Researcher: The target is 6-pyruvoyl tetrahydropterin synthase from Candidatus Marsarchaeota group 1.

Target sequence: MFFVSVDRRDLHFSSAHFIYSENFREPLHGHNYEVRVEVEGELGDSGFVINFLELKALAKSVLEKLDHKVLLPLYNPLLKVYQPKGSDELEEVRVEGKFGECYSIPKRDIALVPIKNTSAEELAEYILNELLKKMSERRGITSLSVEVYETPAFSARKAKKINTYTL

Starting minibinder: GSFSGSSEEERRAKRELLRRALREAKEDGRSAEEMKQIGENVQNVMGLTREELKEAAKEVDEDLYELLQ

Co-folded model of the target and the binder:
Amino acid sequence: MFFVSVDRRDLHFSSAHFIYSENFREPLHGHNYEVRVEVEGELGDSGFVINFLELKALAKSVLEKLDHKVLLPLYNPLLKVYQPKGSDELEEVRVEGKFGECYSIPKRDIALVPIKNTSAEELAEYILNELLKKMSERRGITSLSVEVYETPAFSARKAKKINTYTL
Amino acid sequence: GSFSGSSEEERRAKRELLRRALREAKEDGRSAEEMKQIGENVQNVMGLTREELKEAAKEVDEDLYELLQ
């Protein structure tokens, strides 16, 4: 088996976020996130596991939806997220936390992520799943992993085995 | 993530997102109040009607449906 990766220097996005739970609530802050994508697989007839330029382009297309955005966790029940009546010209989104936090953010500056909290772990899983949706050809690929770095010293990694050999 | 497509196709996708969010919340053992907040967030952000929220809730959880009345 061979491993092919796209390095953190090529894959990144800058976003603002906060964690919001019963026991832990952050003020709004930002990270320059870096991402490493790794594919495990067999060597194809062309001598490659996967076209890594294509892999990089797919990964970038996922990350650009998060870049320069405030990441909001759509499935978080401690947040009330809505667009105020009469704000169509401004197209703002309001976010009200159960414990008193309040934000008003232009809709165009928001990425609504279908996750519970915007932890590195849940972002890694989200990015992995989005990347899998975009990968049309998986022949010979046995696993995919995504690692998300909030800082150079802290990362979270999600990996998934791809069961193509049942064919 | 946002969708791009026809108005009818886009609205069907939004309703499905709402149903999926509520089912996932129920499977996670969240209370009817928590499911209500998640459902209202999806409704408000996706521009769905209160009736569409009630219809999704009726399919997922009776206590949530009653809470929305």
């Amino acid at each position: 088996m061979f491993f092919v990766s796209v390095d953190r220097r090529d894959l990144h996005f800058s976003s603002a976020h906060f964690i919001y739970s019963e026991n832990f609530r952050e003020p709004l802050h930002g990270h320059n996130y870096e991402v490493r994508v790794e594919v495990e697989g067999e060597l194809g007839d062309s001598g490659f596991v996967i076209n890594f330029l294509e892999l990089k382009a797919l990964a970038k297309s996922v990350l650009e939806k998060l870049d320069h955005k405030v990441l909001l966790p759509l499935y978080n029940p401690l947040l009330k997220v809505y667009q105020p009546k009469g704000s169509d010209e401004l197209e703002e989104v309001r976010v009200e936390g159960k414990f008193g936090e309040c934000y008003s953010i232009p809709k165009r500056d928001i990425a609504l992520v279908p996750i519970k909290n915007t932890s590195a772990e849940e972002l890694a899983e989200y990015i992995l799943n989005e990347l899998l949706k975009k990968m049309s050809e998986r022949r010979g690929i046995t696993s995919l992993s995504v690692e998300v770095y909030e800082t150079p010293a802290f990362s979270a990694r999600k990996a998934k085995k791809i069961n193509t050999y049942t064919l | 993530g946002s969708f791009s497509g026809s108005s009818e196709e886009e609205r069907r996708a939004k309703r499905e997102l709402l149903r999926r969010a509520l089912r996932e919340a129920k499977e996670d053992g969240r209370s009817a109040e928590e499911m209500k907040q998640i459902g209202e967030n999806v409704q408000n952000v996706m521009g769905l009607t209160r009736e569409e929220l009630k219809e999704a809730a009726k399919e997922v959880d009776e206590d949530l449906y009653e809470l929305l009345q």

Modeller: All structures here, and all verdicts on whether an edit strengthens, weakens or preserves binding, are computed rather than measured.

Researcher: Should I expect A21T, E24I, E40I and M46G together to boost binding?

Modeller: No, expect a large decline. In the starting binder, Ala21 on helix 1 rests against the target's Tyr75, which Glu24 grazes. On helix 2, Met46 brushes the target's Leu74 and Glu40 has no steady partner. The variant has no reliable placement. Branched threonine could crowd the tyrosine, and glycine could loosen helix 2, but the edits can't be judged separately.

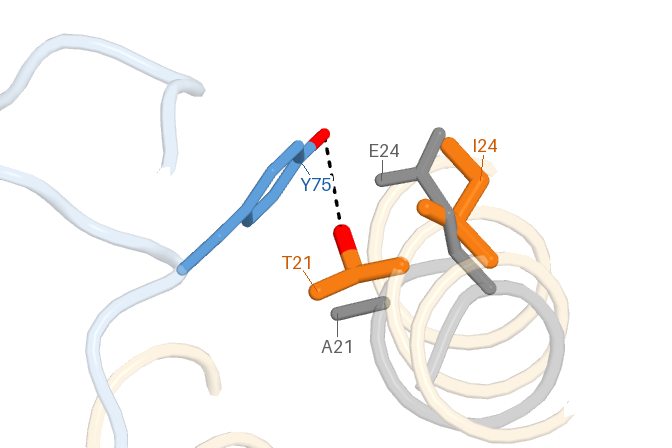
A21T and E24I beside the target's Tyr75, with old side chains gray, new ones orange and target residues blue. Here and below, any dashes link polar atoms that lie close in one sampled model; the text counts only contacts that most of the models share.

Researcher: Would the Q37Y variant bind more weakly or more strongly than the starting design?

Modeller: Much more weakly, most likely. The binder's Gln37, on helix 2, lies against the target's Pro77 and Lys80. With tyrosine there, the complex becomes uncertain. A rigid ring may not fit where a slender, flexible side chain does.

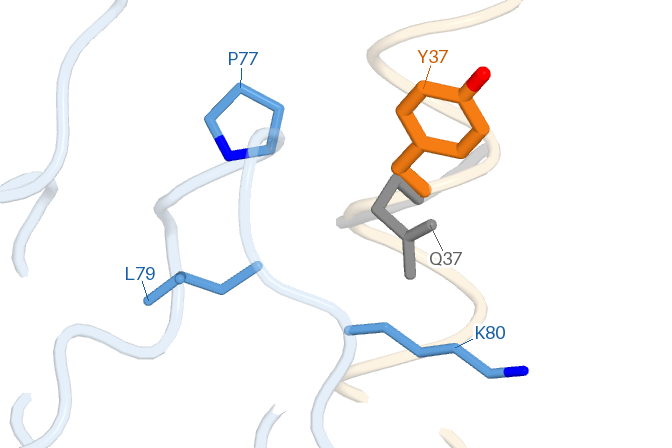
Q37Y laid onto the earlier pose, near the target's Pro77, Leu79 and Lys80.

Researcher: What would you anticipate from I38G?

Modeller: A steep decline in predicted binding. The binder's Ile38, also on helix 2, meets Tyr75 and Pro77 in a target loop, and glycine leaves no dependable binding arrangement. It probably costs both hydrophobic cover for those rings and some helix stability.

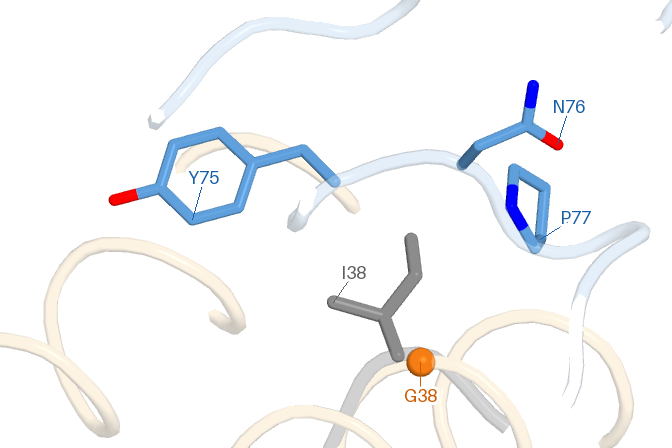
I38G laid onto the earlier pose, facing the target's Tyr75, Asn76 and Pro77.

Researcher: Is binding enhanced by A21L, E24F, D28V and N41S combined?

Modeller: No, it is predicted to be greatly diminished, with no trustworthy docking. Two edits add bulk beside the target's Tyr75. Valine cannot keep the binder's Asp28 salt bridge to the target's Lys116. The binder's Asn41 hydrogen-bonds to the backbone of the target's Leu79 and Val81, which serine may be too short to reach. Any of these could contribute.

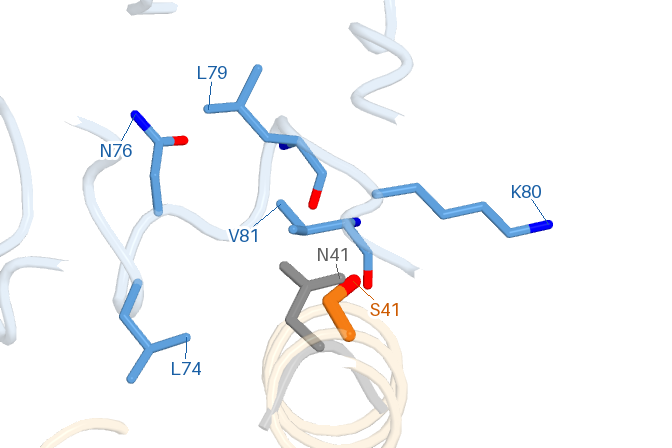
N41S laid onto the earlier pose, with the target's Leu74, Asn76, Leu79, Lys80 and Val81.

Researcher: Should I expect a boost from I38T?

Modeller: No, a large drop is likely, and the binder's position is again unresolved. Threonine branches like isoleucine, but is smaller and polar. Taken with the glycine result, this suggests the target's Tyr75 and Pro77 need a substantial hydrophobic partner.

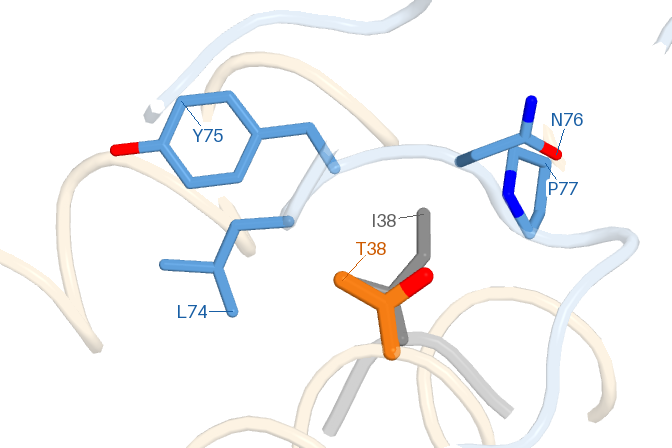
I38T with the target's Leu74, Tyr75, Asn76 and Pro77.

Researcher: Would a variant with L17I, E34Q, I38G and N41D be weaker or stronger?

Modeller: Far weaker, most likely, with no convincing fit. Originally, the binder's Leu17 skims the target's Leu74 and Tyr75, and its Glu34 leans on the target's Pro77. Aspartate at binder position 41 lacks the amide that can donate hydrogen bonds to backbone oxygens. However, I38G is damaging alone, so we learn little about the others.

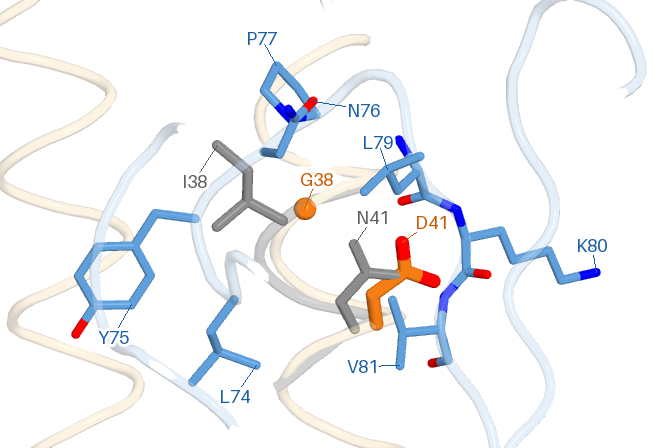
N41D and I38G laid onto the earlier pose, along the target's Leu74 to Pro77 and Leu79 to Val81.

Researcher: What outcome would you anticipate from D28N, E40D, N44D and M46L?

Modeller: A large predicted decline, with no settled placement. These look conservative, but D28N removes the charge paired with the target's Lys116, and N44D adds a charge where the binder touches the target's Tyr82. Aspartate is also a poor helix former, and helix 2 receives it twice. No single cause stands out.

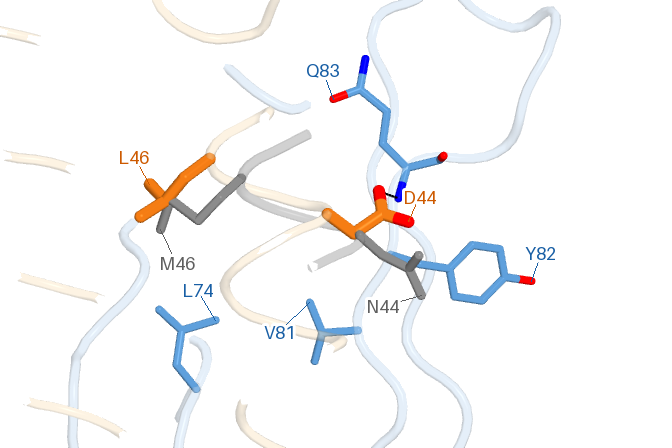
N44D and M46L near the target's Leu74, Val81, Tyr82 and Gln83.

Researcher: Is binding enhanced by N44W?

Modeller: Yes, the prediction is that it is. On helix 2, the binder's Asn44 reaches only the target's Tyr82, whereas tryptophan spreads over Val81, Tyr82, Gln83, Val93 and Leu112. Its broad ring seems well suited to covering this largely hydrophobic strand surface. The binder's Val42 also gains contact with the target's Tyr75, while its Val45 loses the target's Val81. This variant becomes the current lead.

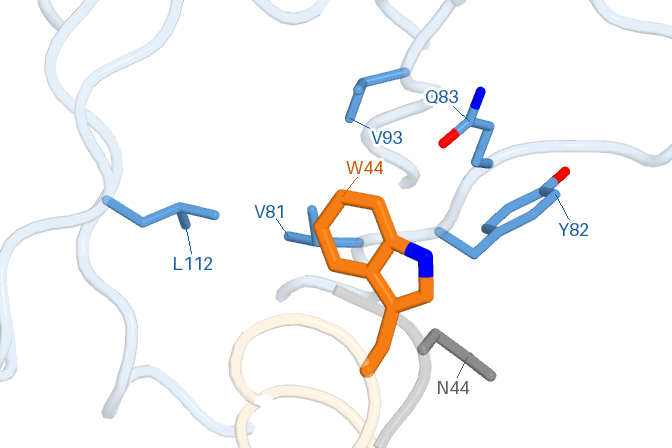
N44W against the target's Val81, Tyr82, Gln83, Val93 and Leu112.

Researcher: Should I expect G1S to boost binding?

Modeller: No, expect essentially no change. Neither glycine nor serine at the binder's N-terminus holds on to the target, so the current lead keeps Gly1.

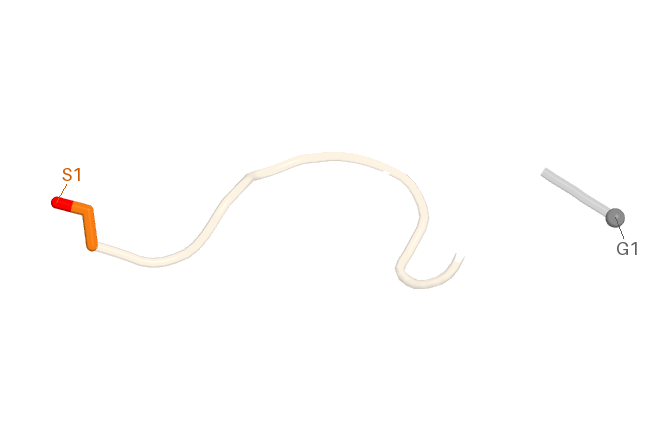
G1S with the old binder laid onto the new pose and no target residue close enough to draw.

Researcher: Would R20Q, A21G, E24R and K54I together bind more weakly or more strongly than the current lead?

Modeller: More strongly, most likely. The binder's Arg20 has no steady partner, but Gln20 rests on the target's Tyr75 and hydrogen-bonds to it. Gly21 only grazes that ring, Arg24 shifts to a light touch on the target's Pro114, and position 54 on helix 3 stays out of contact.

Elsewhere, the binder's Leu17 gains a backbone hydrogen bond to Tyr75 and contact with Pro114, and its Val45 regains the target's Val81. Helix 1 appears to seat better around the tyrosine, though this variant alone can't apportion credit. All four edits join Trp44 in the current lead.

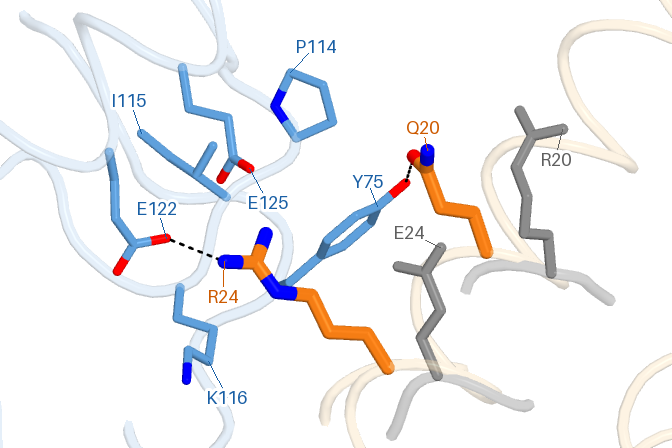
E24R and R20Q near the target's Tyr75, Pro114, Ile115, Lys116, Glu122 and Glu125.

Researcher: What would you anticipate from R30A, I38S, V45R and M46A?

Modeller: A severe decline in modelled binding, with no reliable complex. The binder's loop residue Arg30 and its Ile38 both cover the target's Pro77, and both shrink. Arginine brings bulk and charge to where the binder's Val45 meets the target's Val81 and Leu112, and alanine shortens the side chain near its Leu74. Losing Ile38 fits the earlier pattern, but needn't be the only problem.

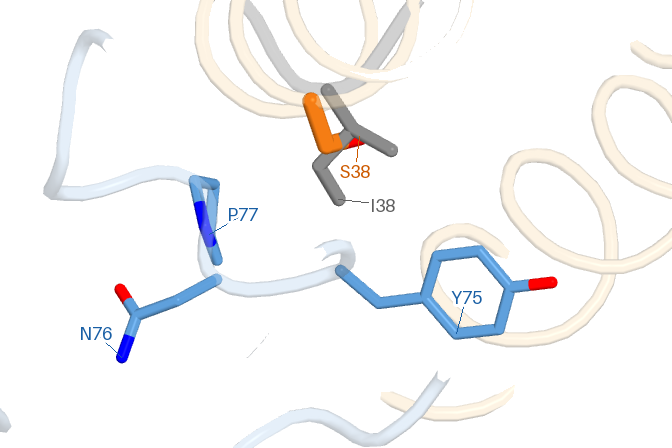
I38S facing the target's Tyr75, Asn76 and Pro77.

Researcher: Is binding enhanced by G21A?

Modeller: No, it is predicted to be greatly diminished. The restored alanine does press on the target's Tyr75, but the binder's Gln20 and Leu17 backbone both lose their hydrogen bonds to that residue. Leu17 also loses the target's Pro114. I infer that even a methyl group keeps the tyrosine from settling close to helix 1. The starting design accommodates alanine, but lacks those bonds too. Gly21 stays.

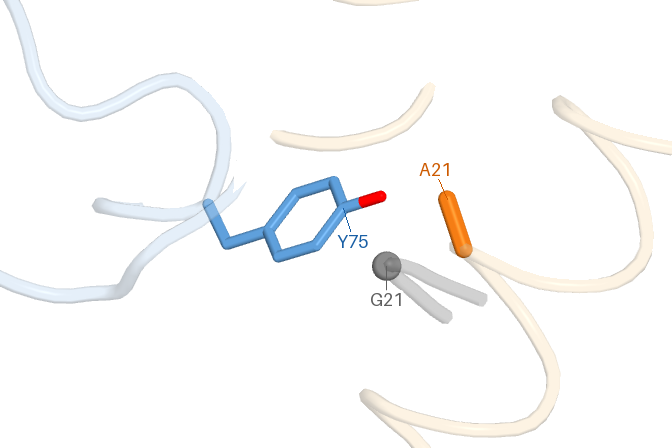
G21A beside the target's Tyr75.

Researcher: Should I expect a boost from E34F, Q37V, I38V and V42F?

Modeller: No, expect a large decline, with the binding arrangement in doubt. In the current lead, binder positions 34, 37 and 38 surround the target's Pro77, and Val42 meets its Leu74 and Tyr75. All the replacements are hydrophobic, but they reshape this face of helix 2. Shape plausibly matters as much as greasiness, though no edit is isolated.

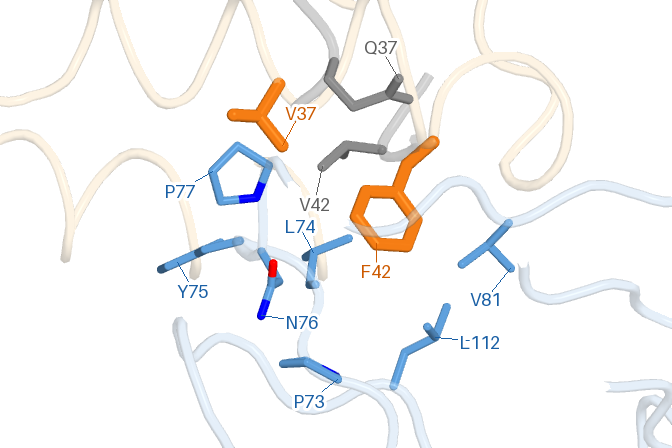
Q37V and V42F with the target's Pro73 to Pro77, Val81 and Leu112.

Researcher: Would the M46F variant be weaker or stronger than the current lead?

Modeller: Probably neither; they come out roughly equal. Phenylalanine makes fuller contact with the target's Leu74 than methionine does, but the binder's Val45 loses the target's Val81. The two effects may cancel, and Met46 is retained.

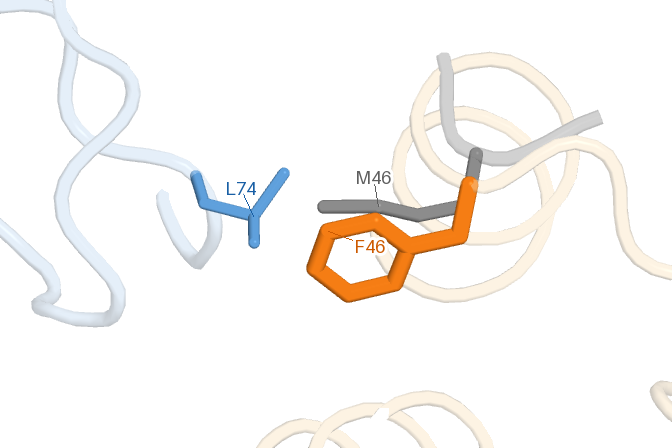
M46F next to the target's Leu74.

Researcher: What would you anticipate from L17W, E34I, N41Y and W44V?

Modeller: A large predicted decline, with no credible docking. Tyrosine replaces the binder's compact Asn41 amide, which bonds to the target backbone, and valine is too small to cover the strand surface as Trp44 does. The other edits alter residues touching the target's Pro114 and Pro77. Several contacts are at risk together, so the blame can't be assigned.

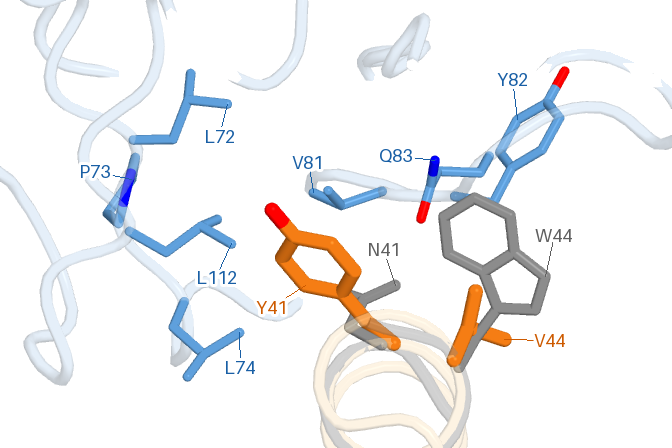
N41Y and W44V laid onto the earlier pose, near the target's Leu72 to Leu74, Val81 to Gln83, and Leu112.

Researcher: Is binding enhanced by S2D?

Modeller: No, it is expected to be essentially unaltered. This position in the binder's N-terminal loop has no lasting target contact, with or without the charge. The edit isn't carried forward.

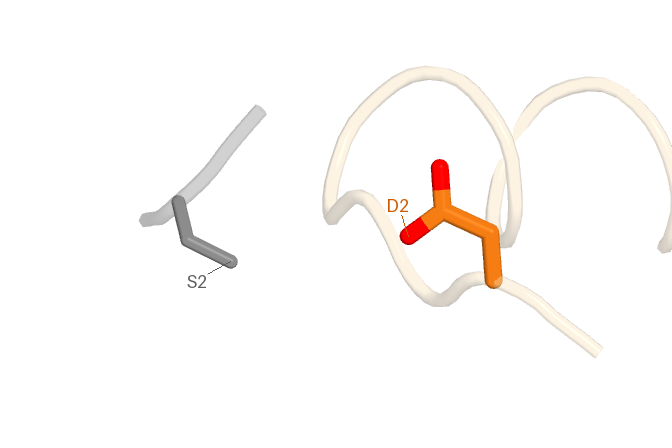
S2D with the old binder laid onto the new pose and no target residue within drawing range.

Researcher: Should I expect L17F, G21A, R24L and Q37K to boost binding?

Modeller: No, a large loss is likely, and the binder can't be placed with confidence. Three edits alter helix 1 where it faces the target's Tyr75 and Pro114, and lysine puts a positive charge near the target's Lys80. Since G21A is harmful alone, it may be explanation enough.

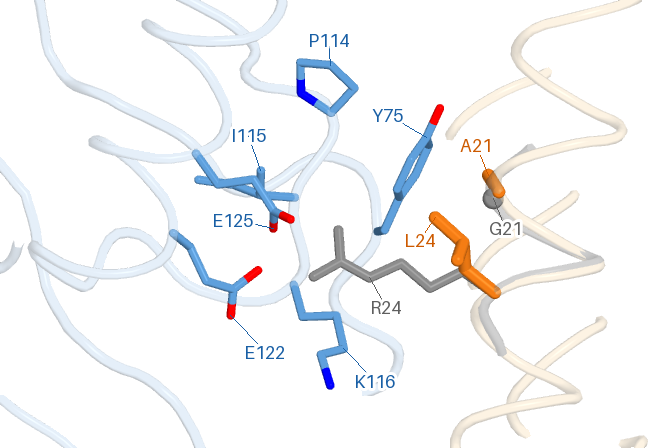
R24L and G21A laid onto the earlier pose, with the target's Tyr75, Pro114 to Lys116, Glu122 and Glu125.

Researcher: Would R24L by itself be weaker or stronger?

Modeller: Probably about equal. The binder trades arginine's glancing contact with the target's Pro114 for leucine against its Tyr75. Positive charge therefore seems unnecessary here, and R24L is unlikely to explain the previous decline by itself. The current lead keeps Arg24.

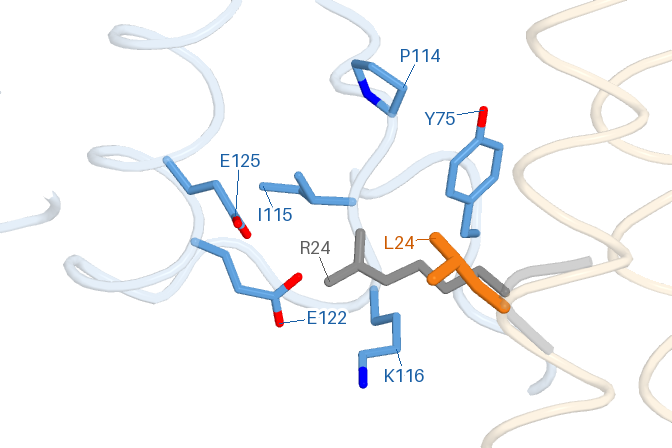
R24L near the target's Tyr75, Pro114 to Lys116, Glu122 and Glu125.

Researcher: What would you anticipate from V45A?

Modeller: An improvement in predicted binding. The binder's Val45 sits against the target's Val81 and Leu112, whereas alanine only brushes Leu74 and Leu112. Farther away, the binder's Arg30 gains a salt bridge with the target's Glu22. The local contacts don't explain the gain. Alanine favors helices and may let helix 2 settle better beside its bulky Trp44, but that is inference. This becomes the current lead.

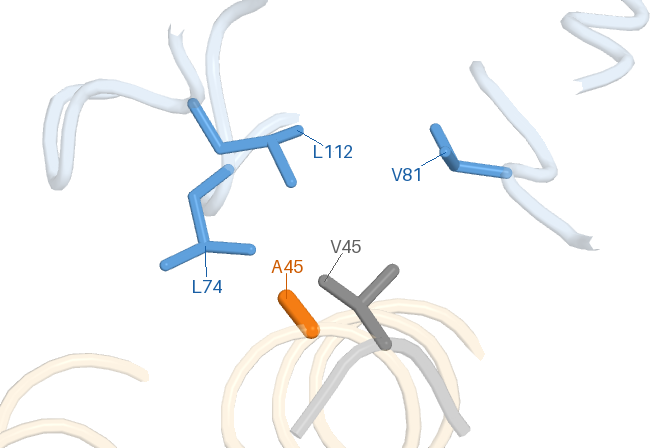
V45A with the target's Leu74, Val81 and Leu112.

Researcher: Which design is best overall?

Modeller: That variant, which carries R20Q, A21G, E24R, N44W, V45A and K54I. It is predicted to bind far better than the starting design, and its interface is modelled with confidence.

Final sequence: GSFSGSSEEERRAKRELLRQGLRRAKEDGRSAEEMKQIGENVQWAMGLTREELIEAAKEVDEDLYELLQ

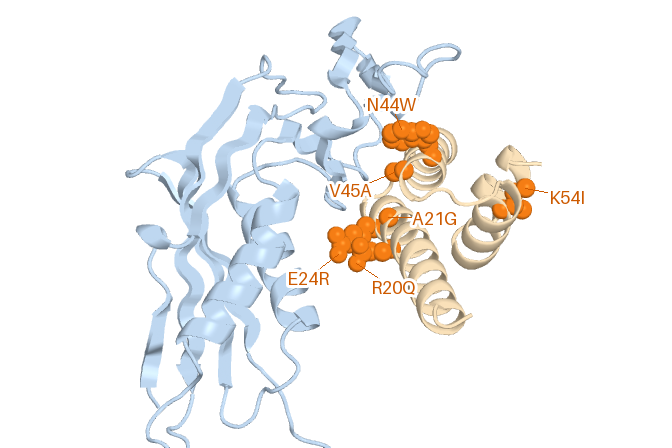
The whole final complex, with the target pale blue, the binder pale orange and side chains that differ from the start as orange spheres.

Researcher: What does this target want from a binder?

Modeller: The predictions favor a close fit around the target's Tyr75 and Pro77. On the binder's helix 1, that means glycine at 21, with Gln20 and the Leu17 backbone hydrogen-bonding to the tyrosine. Position 24 accepts arginine or leucine. On helix 2, they favor hydrophobic Ile38 against both rings, flexible Gln37 beside the proline, a broad aromatic at 44 over the target's strands, and small alanine at 45.

The best design also keeps the binder's Val42 against the target's Leu74 and Tyr75, and its Asn41 bonded to the target backbone. Its Asp28 and Arg30 pair with the target's Lys116 and Glu22, although its Glu34 sits near the like charge of Glu22. None of these binder residues is varied alone, so their importance is less certain.

The predictions argue against small or polar residues at binder position 38, tyrosine at 37, and even a methyl group at 21 once the hydrogen bonds to the target's Tyr75 are in place. They show little to gain from editing the N-terminus or adding bulk at 46.